A binder for this bacterial EVE domain-containing protein has to satisfy a chemically mixed surface. Leucine, tryptophan and histidine side chains offer places to pack, but the neighbouring strands carry both acidic and basic residues, along with backbone groups that need hydrogen-bond partners if they are covered.

The target sequence is: MTNYWLFQGNPKYYRILDAIRDLDTIPWRVTRYSKDIAVGDGVLVWMAGEKAGIYAIAEVAEPVQALTELADKDYWLDPSKAGSKLHVKIRCLRRLLGQPLRRSELLYDRVLSNLPVIRAPGINYKITLEEWQRVHQLKG

The starting nanobody, numbered sequentially along its chain and not by an antibody scheme, is: DVQLQASGGGSVQAGGSLRLSCVASQNISNFYTLGWYRQVPGSQRERVALISGSSLDYAGSVEGRFTISRDNAKNSIYLQMNNLKPEDSAVYYCRAFGPQAYWGQGTQVTVSS

Predicted starting complex, target first:
């Protein structure tokens, strides 16, 4: 059974768009769901801030693990926030950098207006299959 | 509902070749990512090769030796594995990923030195 997630990054602290463009895999902090996230699960990549929205469709590429060295260290604007805590590597399968699904349009979508990232701060969110499928309907 | 049936595994000596096939019960054109994963006992599945649109992606350990391809008319995905090594021994799974995601049944590949 495949689970679906949404992972939020904050561009004040991490060069998320450059990471999506440049990296094969991105180590993402895991603060919740460490026992449930599995290789092959789907991940929507959310950027916070003024241009908030979904900027990539990804998969979990490697298991959740404590990483002692991060390949994306140079993408952190504040390296102290990279940390040595649990991470999961995700691989972007579709990069939406030119045509993201912006929060402003998602607020009016019947399904995606309910995404938990819109209403609550956090890093890792579990989403529904319906929400996952809706993103795919909008991006074709 | 989509079923994925993998075949073509077996035993081979190092340096040999195998060709894995995966036949889907319905249109694979509905998925934007198709591919192969493998699992060694005691580990989670790991990516081997993916097709996403026109892009091909290989794990570093297999690049240059394995070739993924697809035939939409036959609803099939293939993995040509050349110059096999004992480290390639695993159960291989095909994957169809998109608005829904499916795993195929595994097929065992065993490479003896």

All structures and outcomes here come from computation, and no affinity has been measured. Each round is compared with the parent sequence, the best design up to that point.

At the start, the binder's CDR3 lies against the target helix bearing W132, Q133 and H136, and its CDR1 reaches between that helix and the strand bearing L93. Framework and CDR2 residues meet the target's V39, E59 and R91.

Round 1 makes G98S/P99R in CDR3, where the backbone of G98 hydrogen-bonds to target W132 and P99 packs against H136. Predicted affinity decreases sharply. The variant has no reliable binding pose, so its contacts cannot be read. Trading a rigid ring for a long, charged chain may disturb the loop's fit to the helix, though the serine could also contribute.

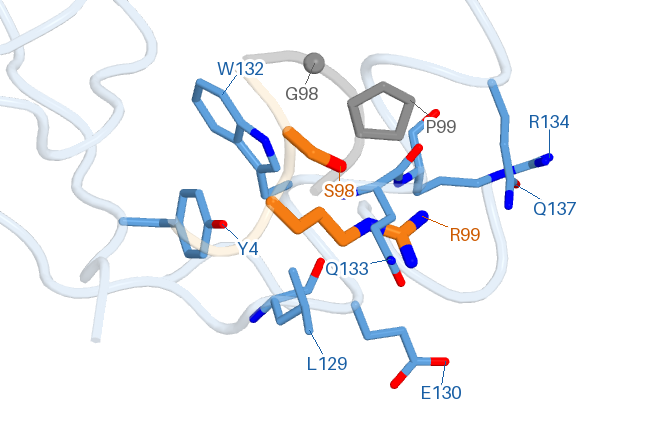
G98S/P99R near target L129, W132 and Q133, with old side chains in gray, new ones in orange and target residues in blue. In every panel, a dashed line is a polar contact in that particular model; the discussion ignores those that don't recur across predictions.

Round 2 replaces aromatics with leucine in Y32L/F97L. In CDR1, Y32 packs against target L93, R94 and H136 and hydrogen-bonds to H136, while F97 in CDR3 lies against G42, L93 and W132. The pair is predicted to be strongly beneficial and becomes the parent sequence. L32 keeps L93 and H136, and L97 keeps W132. Binder Q44 loses a hydrogen bond to the V39 backbone, but binder R47 moves away from the like-charged R91. Smaller hydrophobic side chains may let the surfaces settle together more comfortably, although neither mutation can be credited separately.

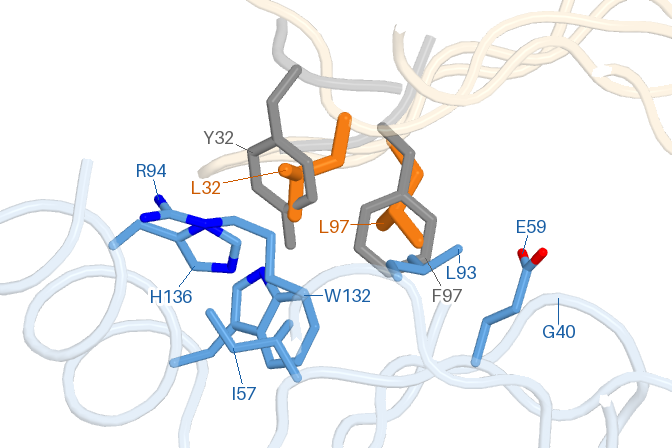
Y32L/F97L with target L93, R94, W132 and H136.

Round 3 tries G98I/Q100R. G98 still has its backbone bond to target W132, and Q100 only grazes Y4 and Q133. Predicted affinity increases, and both mutations join the parent sequence. R100 packs against L129, probably through the hydrocarbon part of its side chain, while I98 finds no lasting partner. Elsewhere, binder T33 gains packing with L93, R45 bonds to the V39 backbone and R95 forms a salt bridge with E59, whereas L97 leaves W132 and R95 loses a bond to T2. The gain may come from this wider reseating as much as from either new side chain.

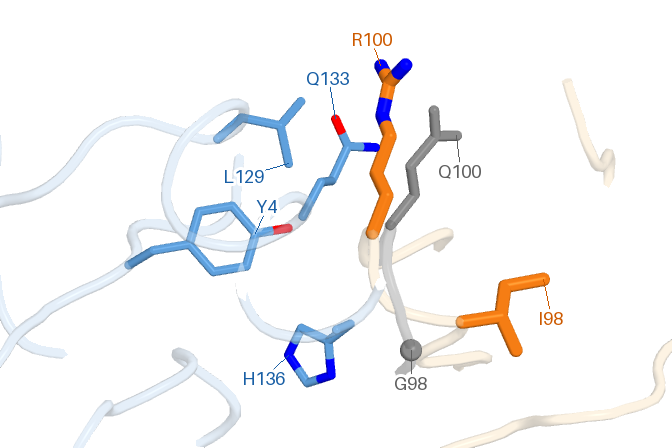
G98I/Q100R with target Y4, L129, Q133 and H136.

In round 4, T33S/R100H alters CDR1's contact with target L93 and CDR3's contact with L129. The change is predicted to be neutral, and the parent sequence stays. Both contacts survive, S33 adds a hydrogen bond to E59, binder R47 pairs with E62, and L97 returns to W132. These additions bring no net gain, but they suggest that packing on L129 does not strictly need arginine.

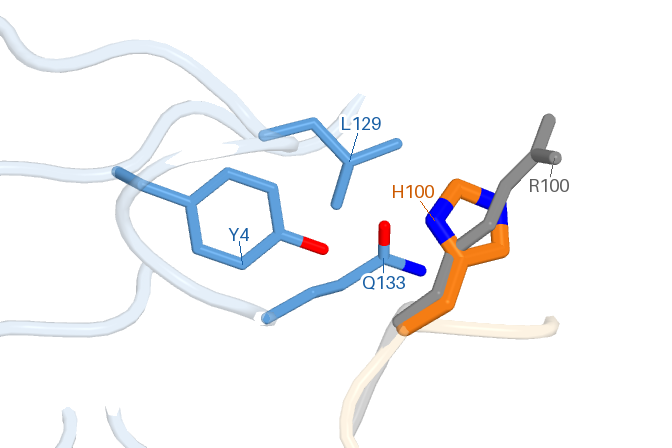
R100H beside target Y4, L129 and Q133.

Round 5 tests P99A/R100E. P99 now rests on target W132, Q133 and H136, with a backbone hydrogen bond to W132, and R100 covers L129. The variant comes out far behind in the prediction. No dependable pose emerges. Alanine gives up the ring's surface and rigidity, and glutamate puts a negative charge by a leucine, so either could weaken the hold on the helix.

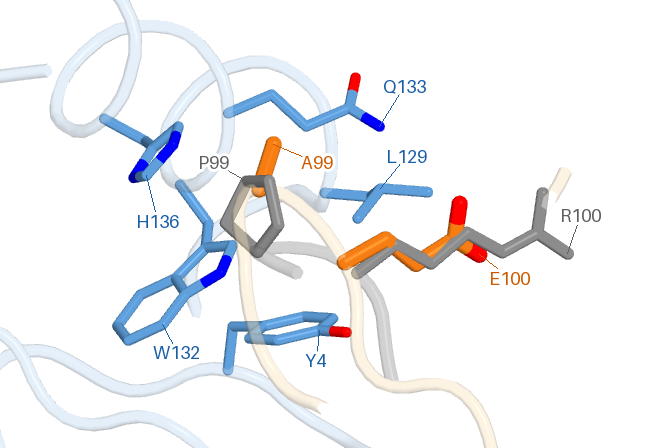
P99A/R100E with target L129, W132, Q133 and H136.

Round 6, L32A/R100G, shortens L32, which in this parent touches target L93, R94 and H136, and removes the side chain lying on L129. This is expected to hurt badly. The binder can no longer be placed with confidence, plausibly because packing is stripped from both ends of the helical patch.

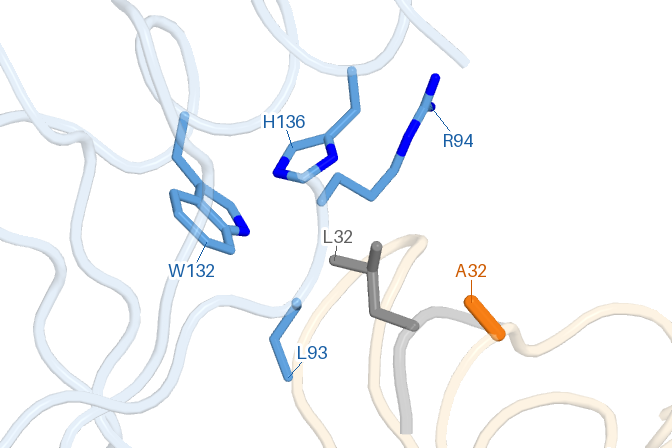
L32A among target L93, R94, W132 and H136.

Round 7 makes L32V/L50I, changing the leucine between target L93 and H136 and a CDR2 leucine that just brushes E59. Predicted affinity drops steeply, and the pose becomes uncertain. Both replacements remain hydrophobic but branch closer to the backbone, which suggests that shape matters: valine may fall short of H136, or isoleucine may disturb the binder's own packing.

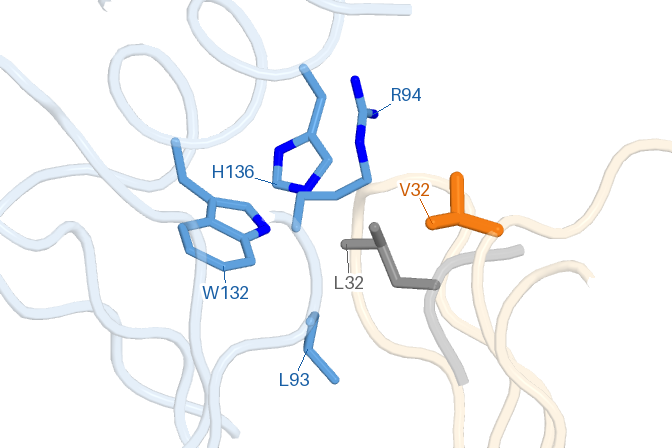
L32V with target L93, R94, W132 and H136.

Round 8 brings S52T/A101R. S52 in CDR2 has only a faint contact with target L93, while A101 in CDR3 packs on T2 and bonds through its backbone to Y4. The pair is predicted to be very harmful. There is no convincing complex to inspect, but arginine may be too large for a position whose backbone sits so near the target.

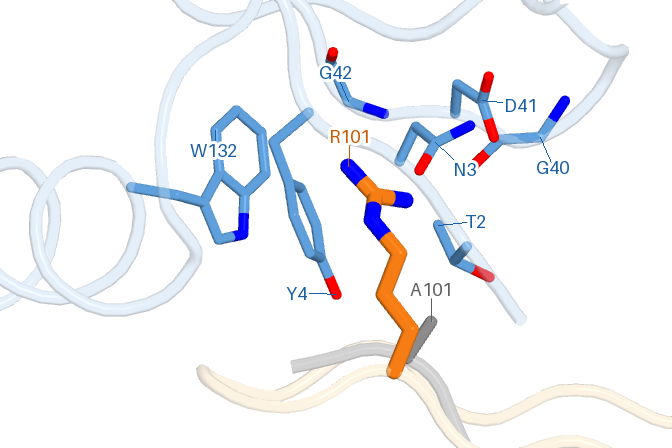
A101R near target T2, Y4, G40 and W132.

Round 9, L32F/A101T, enlarges the residue facing target L93, R94 and H136 and the one beside T2 and Y4. It falls well behind the parent sequence in the prediction, with no settled pose. Crowding at either place is a reasonable guess.

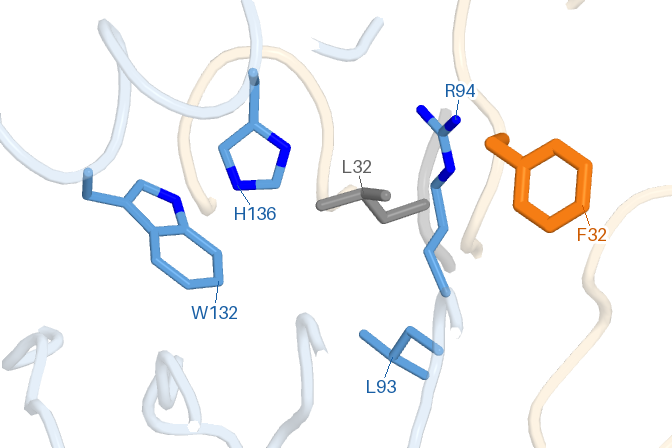
L32F beside target L93, R94, W132 and H136.

In round 10, L32Y/R100M restores the original tyrosine in place of the leucine at target L93 and H136, and replaces the arginine on L129. The combination is predicted to be strongly deleterious. Its placement is unresolved, even though tyrosine fitted in the starting design. The reseated interface may suit the ring less well, or methionine may be a poor substitute at position 100.

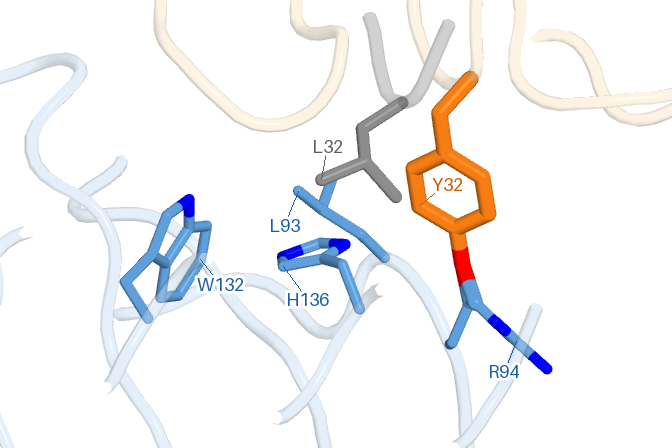
L32Y with target L93, R94, W132 and H136.

Round 11 tries L32N/D57F. L32 provides nonpolar contact with target L93 and H136, and D57 in CDR2 packs against R91 and forms a salt bridge with it. Predicted affinity decreases greatly, and no trustworthy pose remains. Asparagine is near leucine in size but polar, and phenylalanine has no charge to offer R91, so both may mismatch their surroundings.

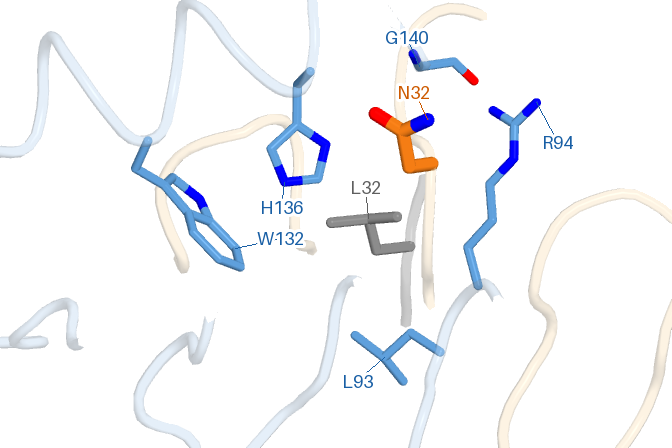
L32N near target L93, R94, H136 and G140.

Round 12 stays within CDR2 with S52T/D57R, changing the serine that skims target L93 and the aspartate paired with R91. This is expected to hurt severely. The prediction gives no clear binding arrangement. Turning a salt bridge into a meeting of positive charges is the likeliest cause, though S52T is not tested alone.

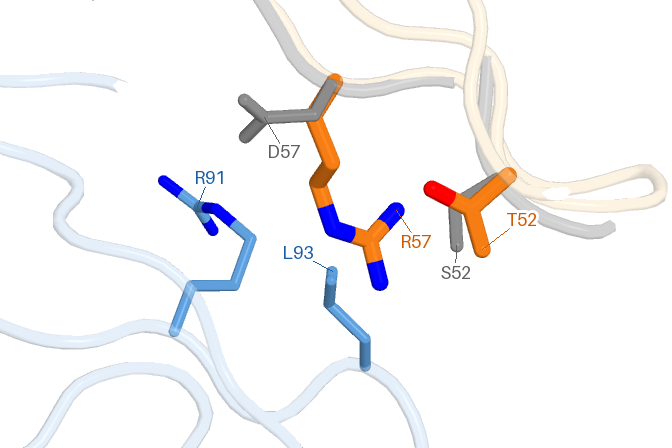
S52T/D57R with target R91 and L93.

Round 13 makes R95S/R100D in CDR3. R95 bonds to the backbone of target G40 and pairs with E59, while R100 lies on L129. The variant comes out a long way behind in the prediction and lacks a credible pose. Serine is probably too short to span R95's partners, and aspartate offers little to a leucine.

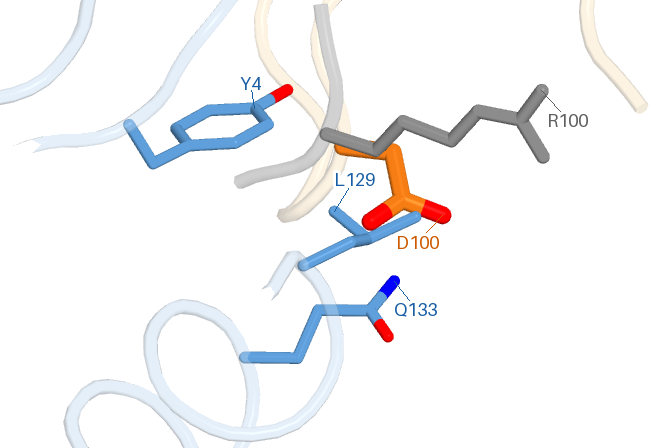
R100D beside target Y4, L129 and Q133.

Round 14, L32G/S52L, removes the side chain against target L93, R94 and H136 and enlarges the serine at the edge of L93. It is predicted to be highly harmful, with the binder's position left in doubt. A leucine added nearby apparently cannot stand in for the one at position 32, and it may cause crowding of its own.

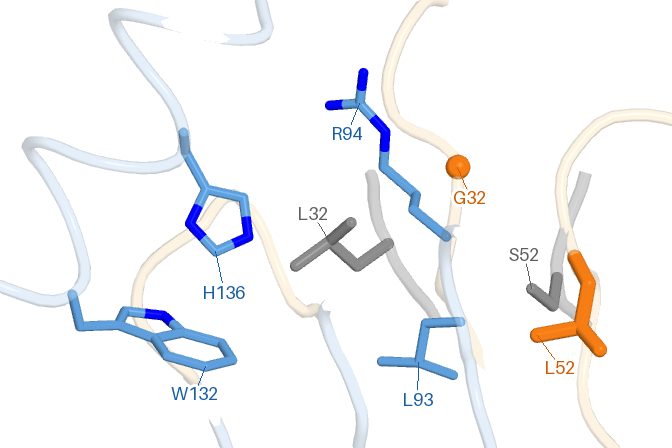
L32G/S52L with target L93, R94, W132 and H136.

Round 15 tests L32V/P99L, changing residues that both touch target H136, with L32 also reaching L93 and R94, and P99 reaching W132 and Q133. Predicted affinity falls by a wide margin. No firm pose is found although both replacements are nonpolar, again suggesting that this patch depends on shape as well as hydrophobicity.

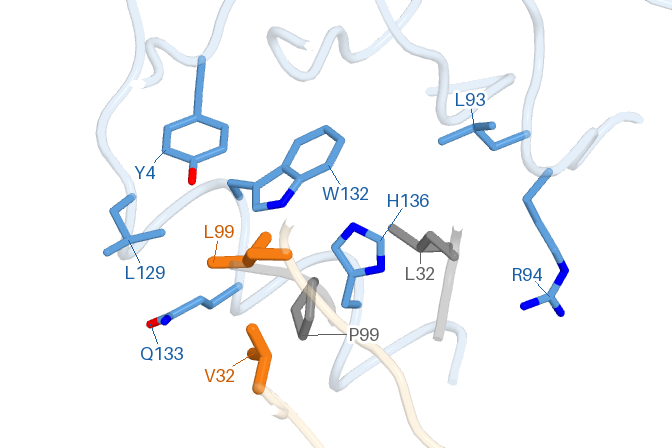
L32V/P99L with target L93, W132, Q133 and H136.

Round 16 applies P99A/R100M to the proline on target W132, Q133 and H136 and the arginine on L129. The result is predicted to be very deleterious, and the complex is poorly defined. Compared with round 5, avoiding a negative charge at position 100 brings no rescue. That points toward the missing proline, without clearing methionine.

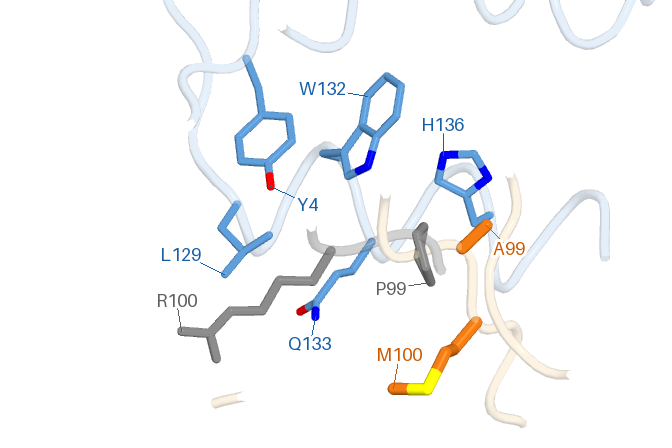
P99A/R100M near target L129, W132, Q133 and H136.

In round 17, L32F/D57E enlarges the leucine at target L93 and H136 and lengthens the aspartate paired with R91. The pair is expected to hurt considerably, and it yields no reliable pose. Keeping the negative charge is not enough here, perhaps because phenylalanine fits poorly or because glutamate misplaces the carboxylate.

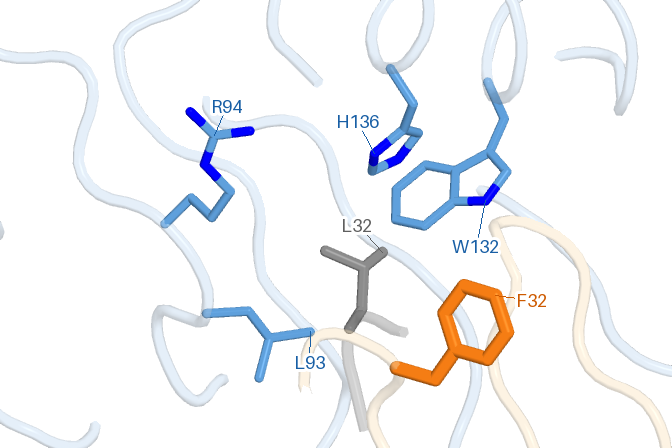
L32F among target L93, R94, W132 and H136.

Round 18 makes R95Y/R100Q, replacing the arginine that bridges target G40 and E59 and the arginine on L129. It comes out far behind in the prediction. The pose holds: Y95 packs on G40 and hydrogen-bonds to its backbone and to E59, while Q100 keeps L129 and bonds to Q133. Binder T33 shifts from L93 to E59 and L97 regains W132, but Y37 loses its bond to E59 and P99 loses Q133. Neutral hydrogen bonds may be a poor exchange for the E59 salt bridge, though the reversion at position 100 could share the cost.

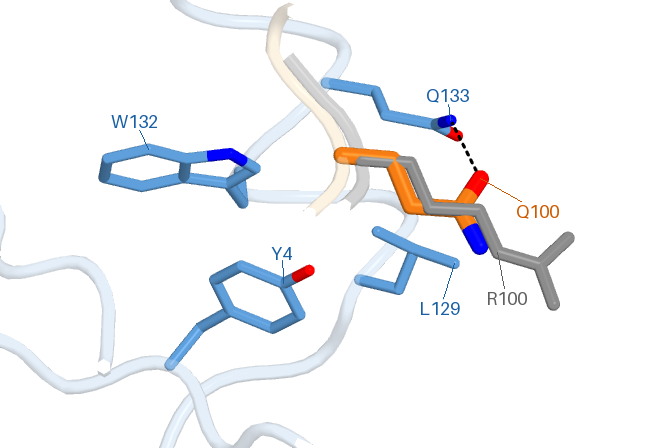
R100Q with target Y4, L129, W132 and Q133.

The best design is the parent sequence from round 3, carrying Y32L/F97L/G98I/Q100R. It comes out far ahead of the start in the prediction and has a confidently modelled interface.

Its sequence is: DVQLQASGGGSVQAGGSLRLSCVASQNISNFLTLGWYRQVPGSQRERVALISGSSLDYAGSVEGRFTISRDNAKNSIYLQMNNLKPEDSAVYYCRALIPRAYWGQGTQVTVSS

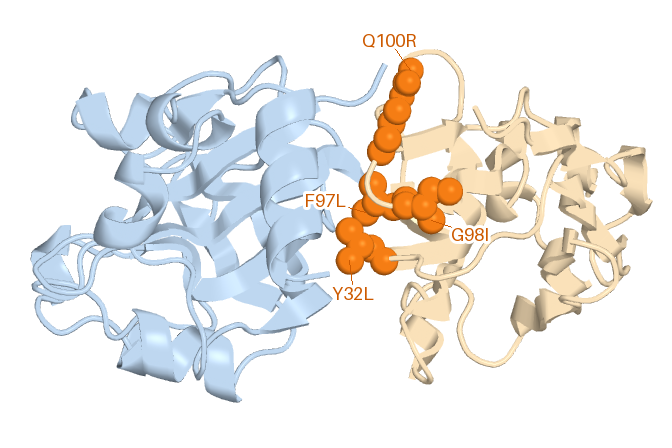
The whole final complex, with the target in pale blue, the binder in pale orange and side chains that differ from the start as orange spheres.

For this target, the predictions favor closely fitted packing on the helix and L93, supported by complementary charges on the strands. That means leucine at binder position 32 against L93, R94 and H136, and proline at 99 against W132, Q133 and H136. Position 100 suits a side chain that can lie on L129, such as arginine or, alongside S33, histidine. A small alanine at 101 sits by T2 and Y4. L97 and I98 belong to the favored loop but make no steady target contact in it.

On the polar side, the predictions favor arginine at 95 for E59 and the G40 backbone, and aspartate at 57 for R91, with framework Y37 bonding to E59 and R45 to the V39 backbone. They argue against resizing L32 or making it polar, replacing P99, enlarging A101, placing an acid or glycine at 100, and giving up either salt bridge. Because every mutation is tested in a pair, these preferences for individual positions remain inferences.